Q: Which surface of the target does the binder cover?

A: The target is a DUF3024 domain-containing protein. The 65-residue minibinder lays two helices across a patch of strands, loops and a helix, where hydrophobic side chains lie among polar and acidic ones.

Q: Here is the target: MPVPPERLKERIAYIVNHHGTQHRPRLEEVTITWRGSFGYLIAWDGFLPGMNEQIKLCRIEYLGDDEEWGFAIYDPATETYVPSQLTTGRDTGHPTEAFDTAAIIHLADYTA

And the starting binder: MIDFDLSDPVERRANSAVMFYEILLRHEESGAFDGYPEGRALLARSEENAERNLEAYRASKAARQ

Co-folded model of the target and the binder:
């Protein structure tokens, strides 16, 4: 299984955070936790007083291509990541497309 | 609910497609997609994807008989 280079991890994390906070400005931050080939996207809600809630979004998988990553949505009911289709209709895409798909599901309240 | 054999790639893919559709269906049933056309569009595509993968599953099972 390919592992993303450190420079790629840094670039993707920056792009996803910028994209996520630009499109959902009520979020404080979007972060990625990396484990092997997988990146776990988490949104952070700084709006609720006394709570710094994390919102698990999705998992991306590095496939050896900087432009085409695997996608799995977080299912809070089972606490698992489920391989899924992006809004483009494809099984793979860019991490910003992964964010956009997960945001439809998990960040509906933040569309303002 | 179909009891998929997750060691088989076709069945694993069908399981994932059905689970994703069911996640979105729960959101629609709870009203989370009311007035939210992007959510409803995603639900519609997930239903089509689940149907496509279930057809592949059924064809795979028929070929093994």
């Amino acid at each position: 299984m390919p592992v993303p280079p450190e420079r790629l991890k840094e670039r993707i994390a920056y792009i996803v955070n910028h994209h996520g906070t630009q499109h959902r400005p009520r979020l404080e931050e979007v972060t990625i936790t990396w484990r092997g080939s997988f990146g776990y996207l988490i949104a952070w809600d700084g709006f609720l007083p006394g709570m710094n809630e994390q919102i698990k979004l999705c998992r991306i998988e590095y496939l050896g291509d900087d432009e085409e990553w695997g996608f799995a949505i977080y299912d809070p009911a089972t606490e698992t990541y489920v391989p899924s289709q992006l809004t483009t209709g494809r099984d793979t895409g860019h991490p910003t497309e992964a964010f956009d798909t997960a945001a439809i599901i998990h960040l509906a309240d933040y569309t303002a | 609910m179909i009891d998929f054999d997750l060691s088989d790639p076709v069945e694993r893919r069908a399981n994932s497609a059905v689970m994703f559709y069911e996640i979105l269906l729960r959101h629609e049933e709870s009203g989370a997609f009311d007035g939210y056309p992007e959510g409803r569009a995603l639900l519609a595509r997930s239903e089509e994807n689940a149907e496509r993968n279930l057809e592949a599953y059924r064809a795979s099972k028929a070929a093994r008989q």

What are the outcomes based on?

A: Every structure and binding outcome here is a computed prediction, not a measurement.

Q: Does S16A with F20I raise, lower or preserve binding?

A: It lowers predicted binding sharply. On the binder's first helix, Ser16 rests against target Pro83, and Phe20 against target Ile73, Ser84 and Ile105. The variant has no reliable placement, so lost ring packing is only a possible cause.

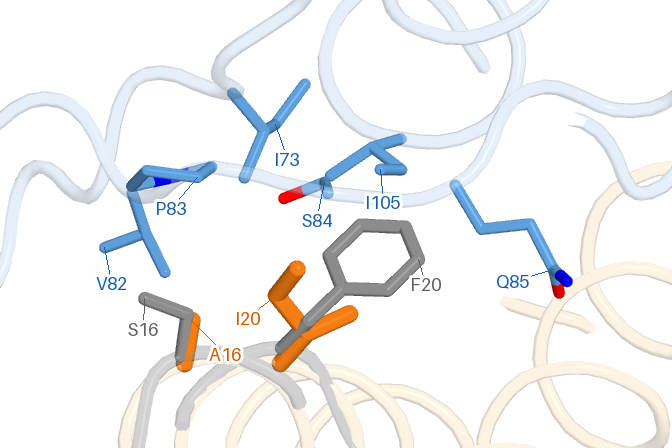
F20I and S16A overlaid on the earlier pose near target Ile73, Pro83 and Ile105, with old side chains gray, new ones orange and target residues blue. Dashes in these pictures mark polar contacts in a single prediction; some don't hold up in repeat predictions, and the text doesn't count them.

Q: What happens if we go with E38R and L42M?

A: Predicted binding gets much weaker. Second-helix Glu38 and Leu42 both lean on target Ile104, and the leucine also meets target Thr87 and Ile105. The longer replacements may fit poorly, but their contacts are uncertain.

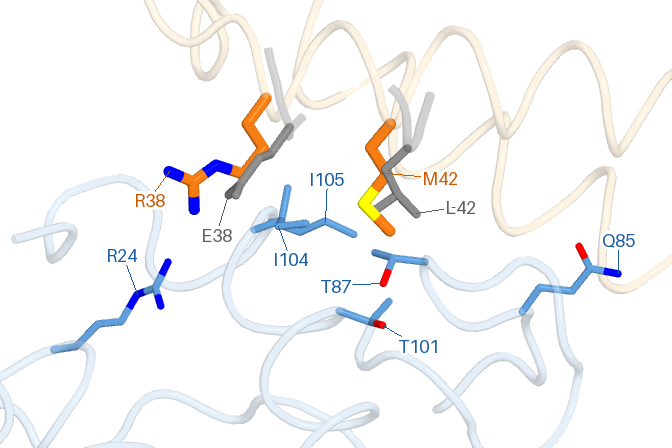
L42M and E38R beside target Thr87, Ile104 and Ile105.

Q: Rate S16L, L42R and R52L as a modification.

A: Very harmful, most likely. Binder Ser16 touches target Pro83, while binder Arg52 only grazes target Gln85. No dependable pose emerges after the swaps; putting a charge where binder Leu42 meets the target's isoleucines is one plausible problem.

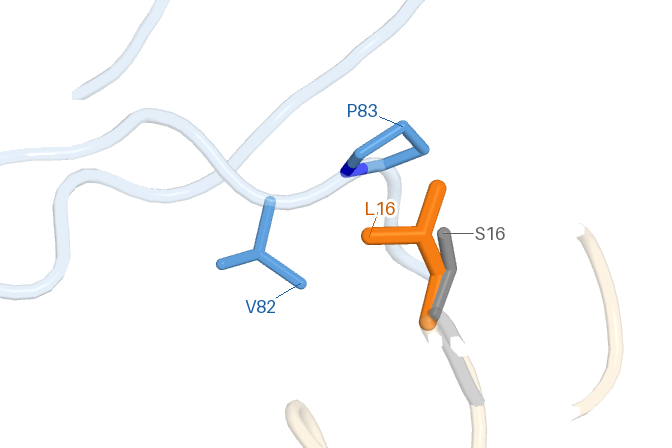
S16L overlaid on the earlier pose near target Val82 and Pro83.

Q: Would I regret ordering H27Y with S46M?

A: No, predicted binding improves greatly. Binder Tyr27 keeps the histidine's contact with target Ile105, and second-helix Met46 reaches target Thr87, where serine had no lasting partner. Binder Arg13, Ser16 and Phe20 also gain contacts, suggesting a snugger fit overall. This design becomes the baseline, the one that swaps are made on and judged against.

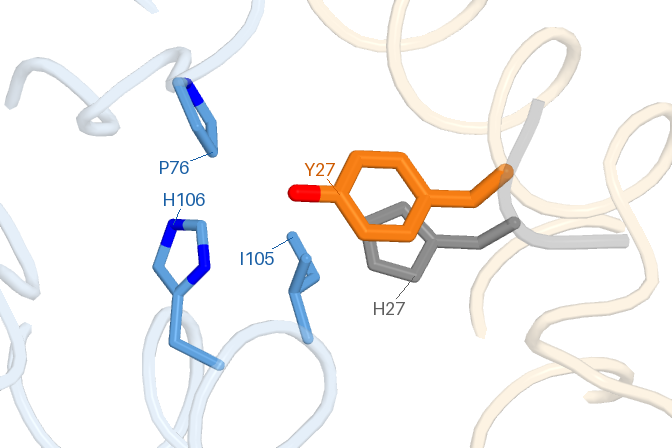
H27Y beside target Pro76, Ile105 and His106.

Q: How's binding affected by M19Q, I23L and Y36T?

A: Very negatively, in the prediction. Binder Gln19 still touches target Val82, but binder Leu23 loses that contact. In the binder's loop, Tyr36 lies against target Ile104 and Ala108 and hydrogen-bonds to the isoleucine's backbone. Threonine merely brushes the alanine and seems too short for the job.

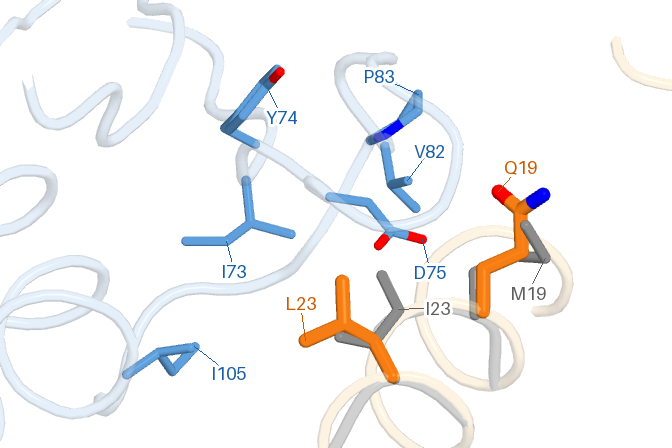
I23L and M19Q beside target Asp75 and Val82.

Q: Tell me plainly whether F20I with E38D helps or harms.

A: It harms predicted binding badly. Binder Phe20 spans target Ile73, Ser84, Gln85, Thr101 and Ile105, while binder Glu38 meets target Ile104. Both replacements are smaller and may lose reach, though no trustworthy pose confirms it.

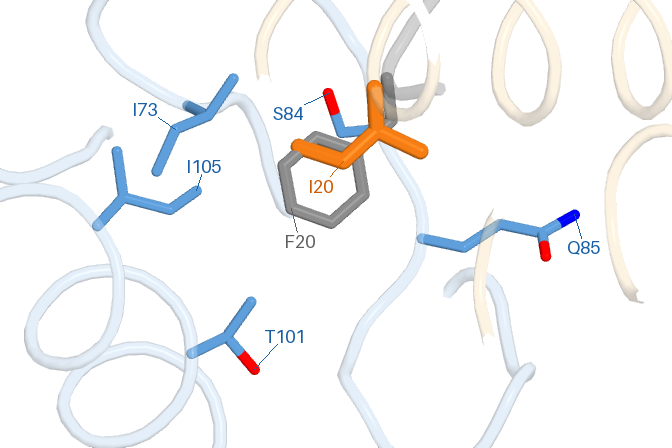
F20I beside target Ile73, Thr101 and Ile105.

Q: Do M46S and E47R raise, lower or preserve binding?

A: They lower modelled binding steeply. Binder Ser46 gives up target Thr87, and neither side chain at binder position 47 holds a contact. The gains at binder Arg13, Ser16 and Phe20 vanish too, suggesting that methionine helps seat the first helix, although the charge reversal could also matter.

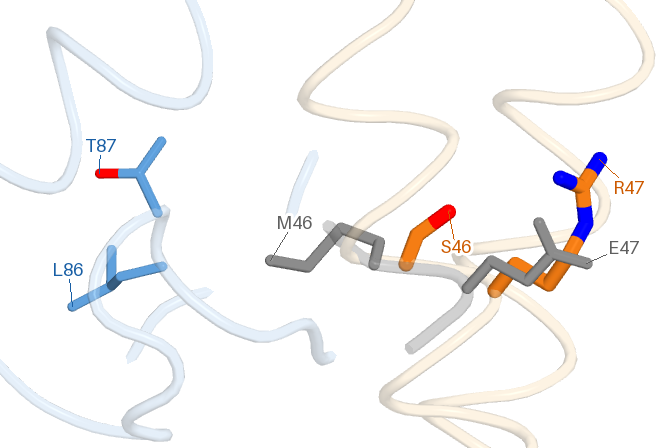
M46S and E47R with target Leu86 and Thr87.

Q: What happens with S16A and Y27F?

A: Predicted binding gets weaker. Each swap removes a hydroxyl, yet binder Ala16 still meets target Ser84, and binder Phe27 keeps target Ile105 while adding Pro76. The contacts don't explain the decline.

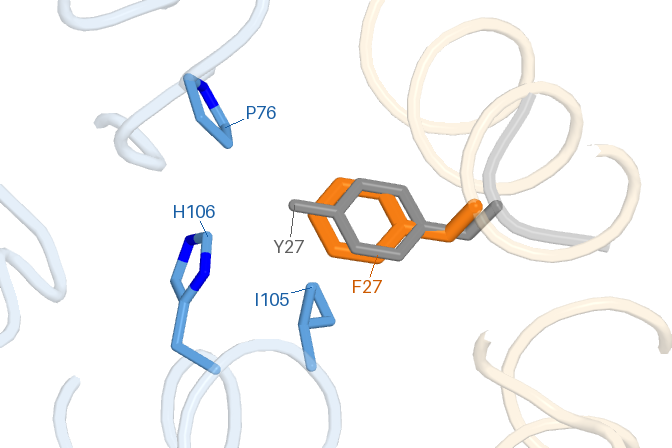
Y27F beside target Pro76, Ile105 and His106.

Q: How would you rate S16A with L24V?

A: Strongly harmful, the prediction says. Binder position 16 slips off target Ser84, and binder Val24 scarcely reaches target Ile105, which leucine pressed against. Binder Phe20 and Leu42 lose that isoleucine too. Although binder Phe33 picks it up, the hydrophobic center appears to loosen.

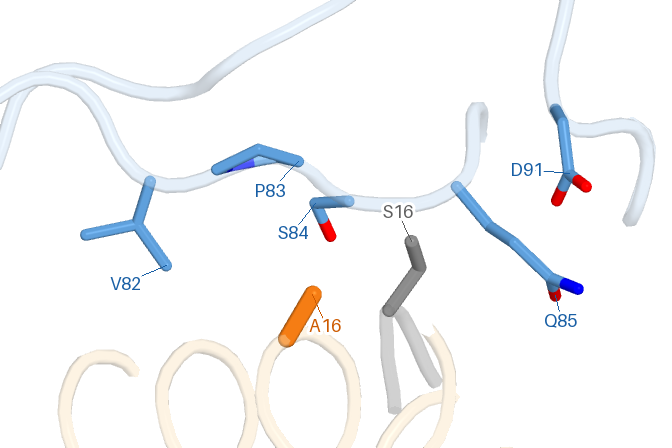
S16A near target Pro83 and Ser84.

Q: Is a design with E38Y, L42F and M46L one I'd regret?

A: Probably; predicted binding gets much worse. The original second-helix side chains cover target Ile104, Ile105 and Thr87. Two new rings may crowd that surface, but the variant can't be placed with confidence.

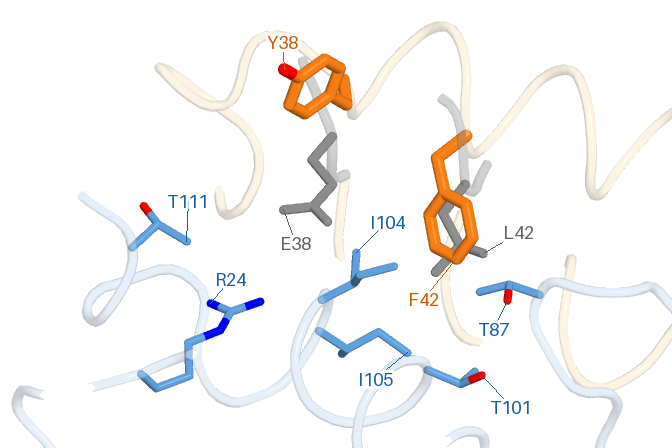
L42F and E38Y overlaid on the earlier pose near target Thr87, Ile104 and Ile105.

Q: How do R13H and F20T affect binding?

A: Negatively, as modelled. Binder His13 hydrogen-bonds to target Asp91, replacing arginine's salt bridge. Binder Thr20 exchanges the ring's broad packing for a hydrogen bond to target Gln85's backbone. The new bonds apparently don't repay those losses.

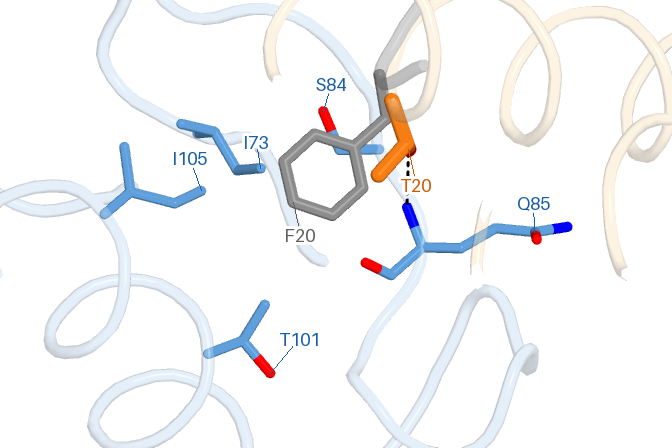
F20T beside target Ile73, Gln85 and Ile105.

Q: Plainly, do M19Q, F20V and N49Q help or harm?

A: They help predicted binding. Binder Gln19 keeps target Val82 and adds hydrogen bonds to target Asp75 and Thr78, using an amide that methionine lacks. Binder Val20 covers less than the ring did, touching target Val82 and Ser84. Binder Gln49 retains a hydrogen bond to target Gln85 and now nestles against it, while binder Tyr27 gains one to target His106. The polar gains may outweigh the lost packing, and all three swaps enter the baseline.

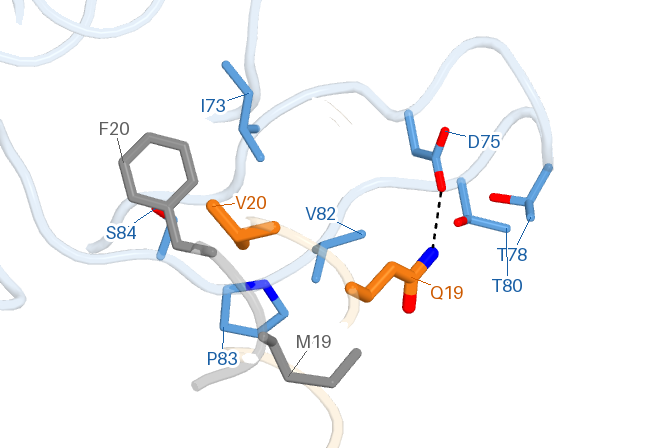
F20V and M19Q beside target Asp75, Thr78, Val82 and Ser84.

Q: Indicate whether Q19V, I23N and L42W raise, lower or preserve binding.

A: They lower it greatly in the prediction, leaving no convincing pose. Valine can't make binder Gln19's side-chain hydrogen bonds, asparagine may disturb binder Ile23's fit against target Asp75, and tryptophan may be too bulky beside target Ile104 and Ile105.

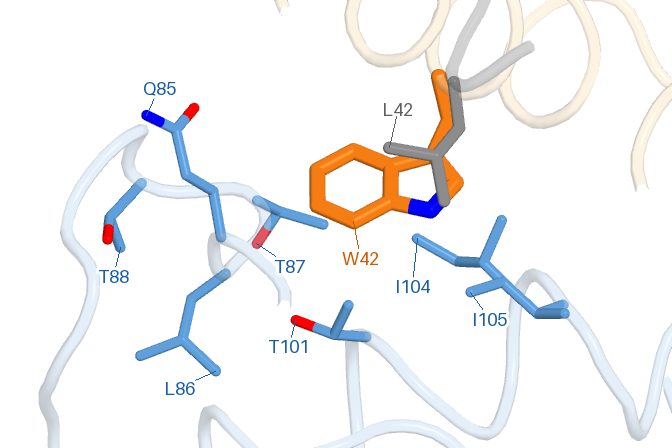
L42W overlaid on the earlier pose near target Thr87, Ile104 and Ile105.

Q: What happens to binding with A32K and R45Q?

A: It's predicted to improve. In the binder's loop, Ala32 only skims target Ala108, whereas lysine reaches target Asp109 for a salt bridge. Binder Gln45 keeps arginine's hydrogen bond to target Leu86's backbone and trades the one to target Thr87 for one to Gln85. Either swap could be responsible, and both join the baseline.

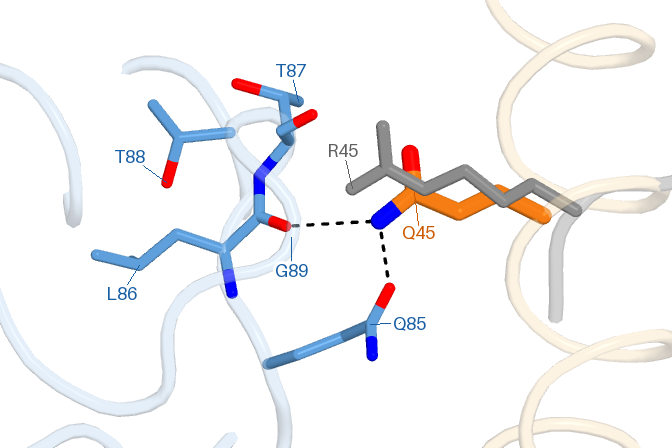
R45Q beside target Gln85, Leu86 and Thr87.

Q: Rate S16A together with K32R.

A: Neutral, most likely. Binder position 16 now has little contact either way, and binder Arg32 preserves the salt bridge to target Asp109, suggesting that either positive side chain serves. The baseline stays unchanged.

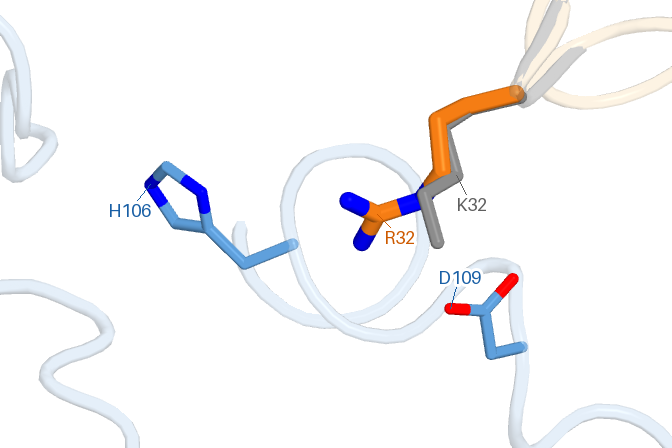
K32R beside target His106 and Asp109.

Q: Would I regret I23N, Y36F and M46S?

A: Probably; expected binding falls a long way, and the pose is unresolved. Phenylalanine lacks the hydroxyl that binder Tyr36 offers target Ile104's backbone. The other swaps may cost binder Ile23's contact with target Asp75 and binder Met46's, now with target Gln85.

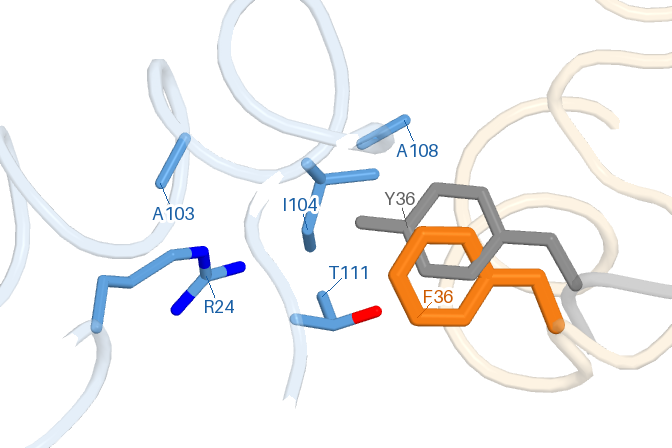
Y36F near target Ile104, Ala108 and Thr111.

Q: How's binding affected by G39F and Q45K?

A: Very negatively, by prediction. Binder Gly39 sits just within reach of target Ile104, and binder Gln45 bonds to the target's loop, but neither replacement keeps a stable contact. The binder shifts, perhaps to accommodate the ring. Its Gln19 loses its hydrogen bonds, and its Arg12 takes over target Asp91 from its Arg13.

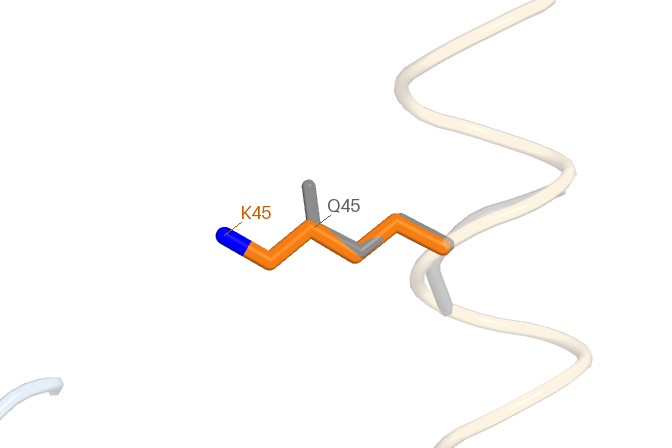
Q45K, with the old binder overlaid on the new pose and no target residue near enough to draw.

Q: Tell me whether V20R, Y36F and M46W help or harm.

A: They harm computed binding severely. Binder Arg20 leaves target Ile73 and Val82 and hydrogen-bonds to target Ser84 and Gln85. Binder Phe36 loses target Ile104, and binder Trp46 hardly engages the target. The pose moves, possibly from the added bulk, breaking binder Gln19's hydrogen bonds.

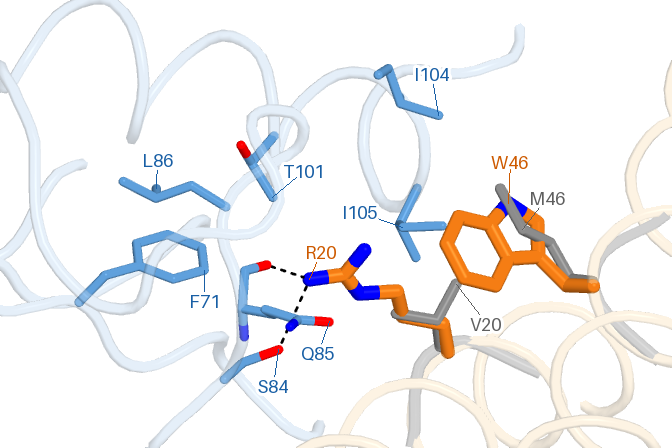
V20R and M46W near target Ser84, Gln85 and Ile105, with the old binder overlaid on the new pose.

Q: Does F33L with G39I raise, lower or preserve binding?

A: It lowers predicted binding drastically, with no credible placement. Leucine may not reproduce binder Phe33's contact with target Ala108, and isoleucine may lack room where binder Gly39 approaches target Ile104.

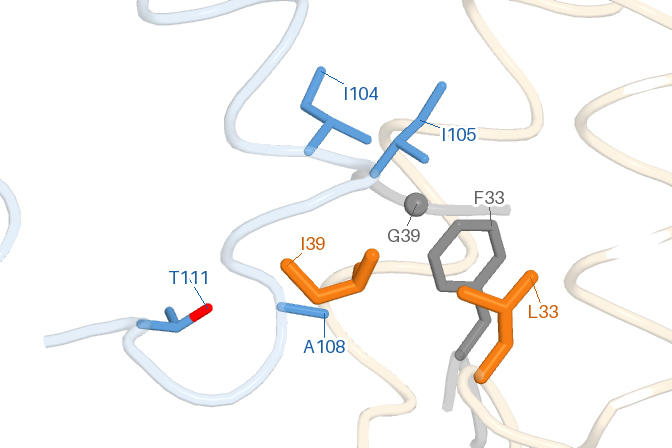
G39I and F33L near target Ile104 and Ala108.

Q: Which design comes out best?

A: The one carrying M19Q, F20V, H27Y, A32K, R45Q, S46M and N49Q. It is predicted to bind far better than the start, with a confidently modelled interface.

Its sequence is: MIDFDLSDPVERRANSAVQVYEILLRYEESGKFDGYPEGRALLAQMEEQAERNLEAYRASKAARQ

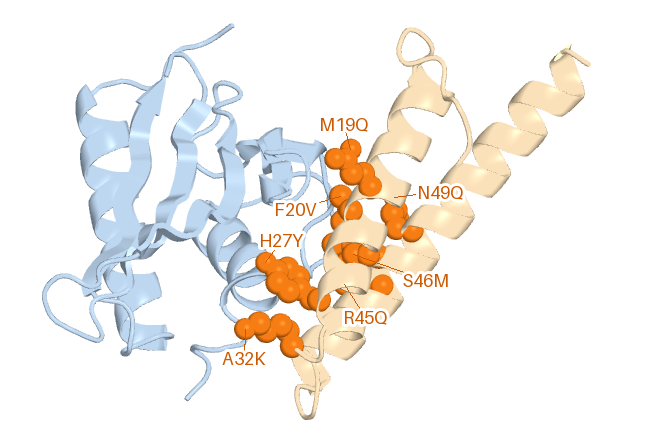
The final complex, with the target pale blue, the binder pale orange and side chains that differ from the start as orange spheres.

Q: What does this target want from a binder?

A: The predictions favor a hydrophobic center, with binder Leu24, Tyr27 and Leu42 around target Ile105, binder Val20 against target Ile73 and Val82, and binder Tyr36 offering both a ring and a hydroxyl to target Ile104.

Around it, they favor positive binder side chains facing target aspartates: Arg13 to Asp91, Arg26 to Asp75, and lysine or arginine at 32 to Asp109. Glutamine suits binder position 19, beside target Asp75 and Thr78, and positions 45 and 49, which join binder Met46 around target Gln85.

They disfavor designs that shorten binder Leu24, remove Tyr36's hydroxyl, enlarge Gly39, or replace Leu42 or Met46. Binder position 20 follows no simple size rule, since valine appears in an improved design while isoleucine, threonine and arginine appear in poorer ones. Because the swaps come in groups, each of these preferences remains an inference.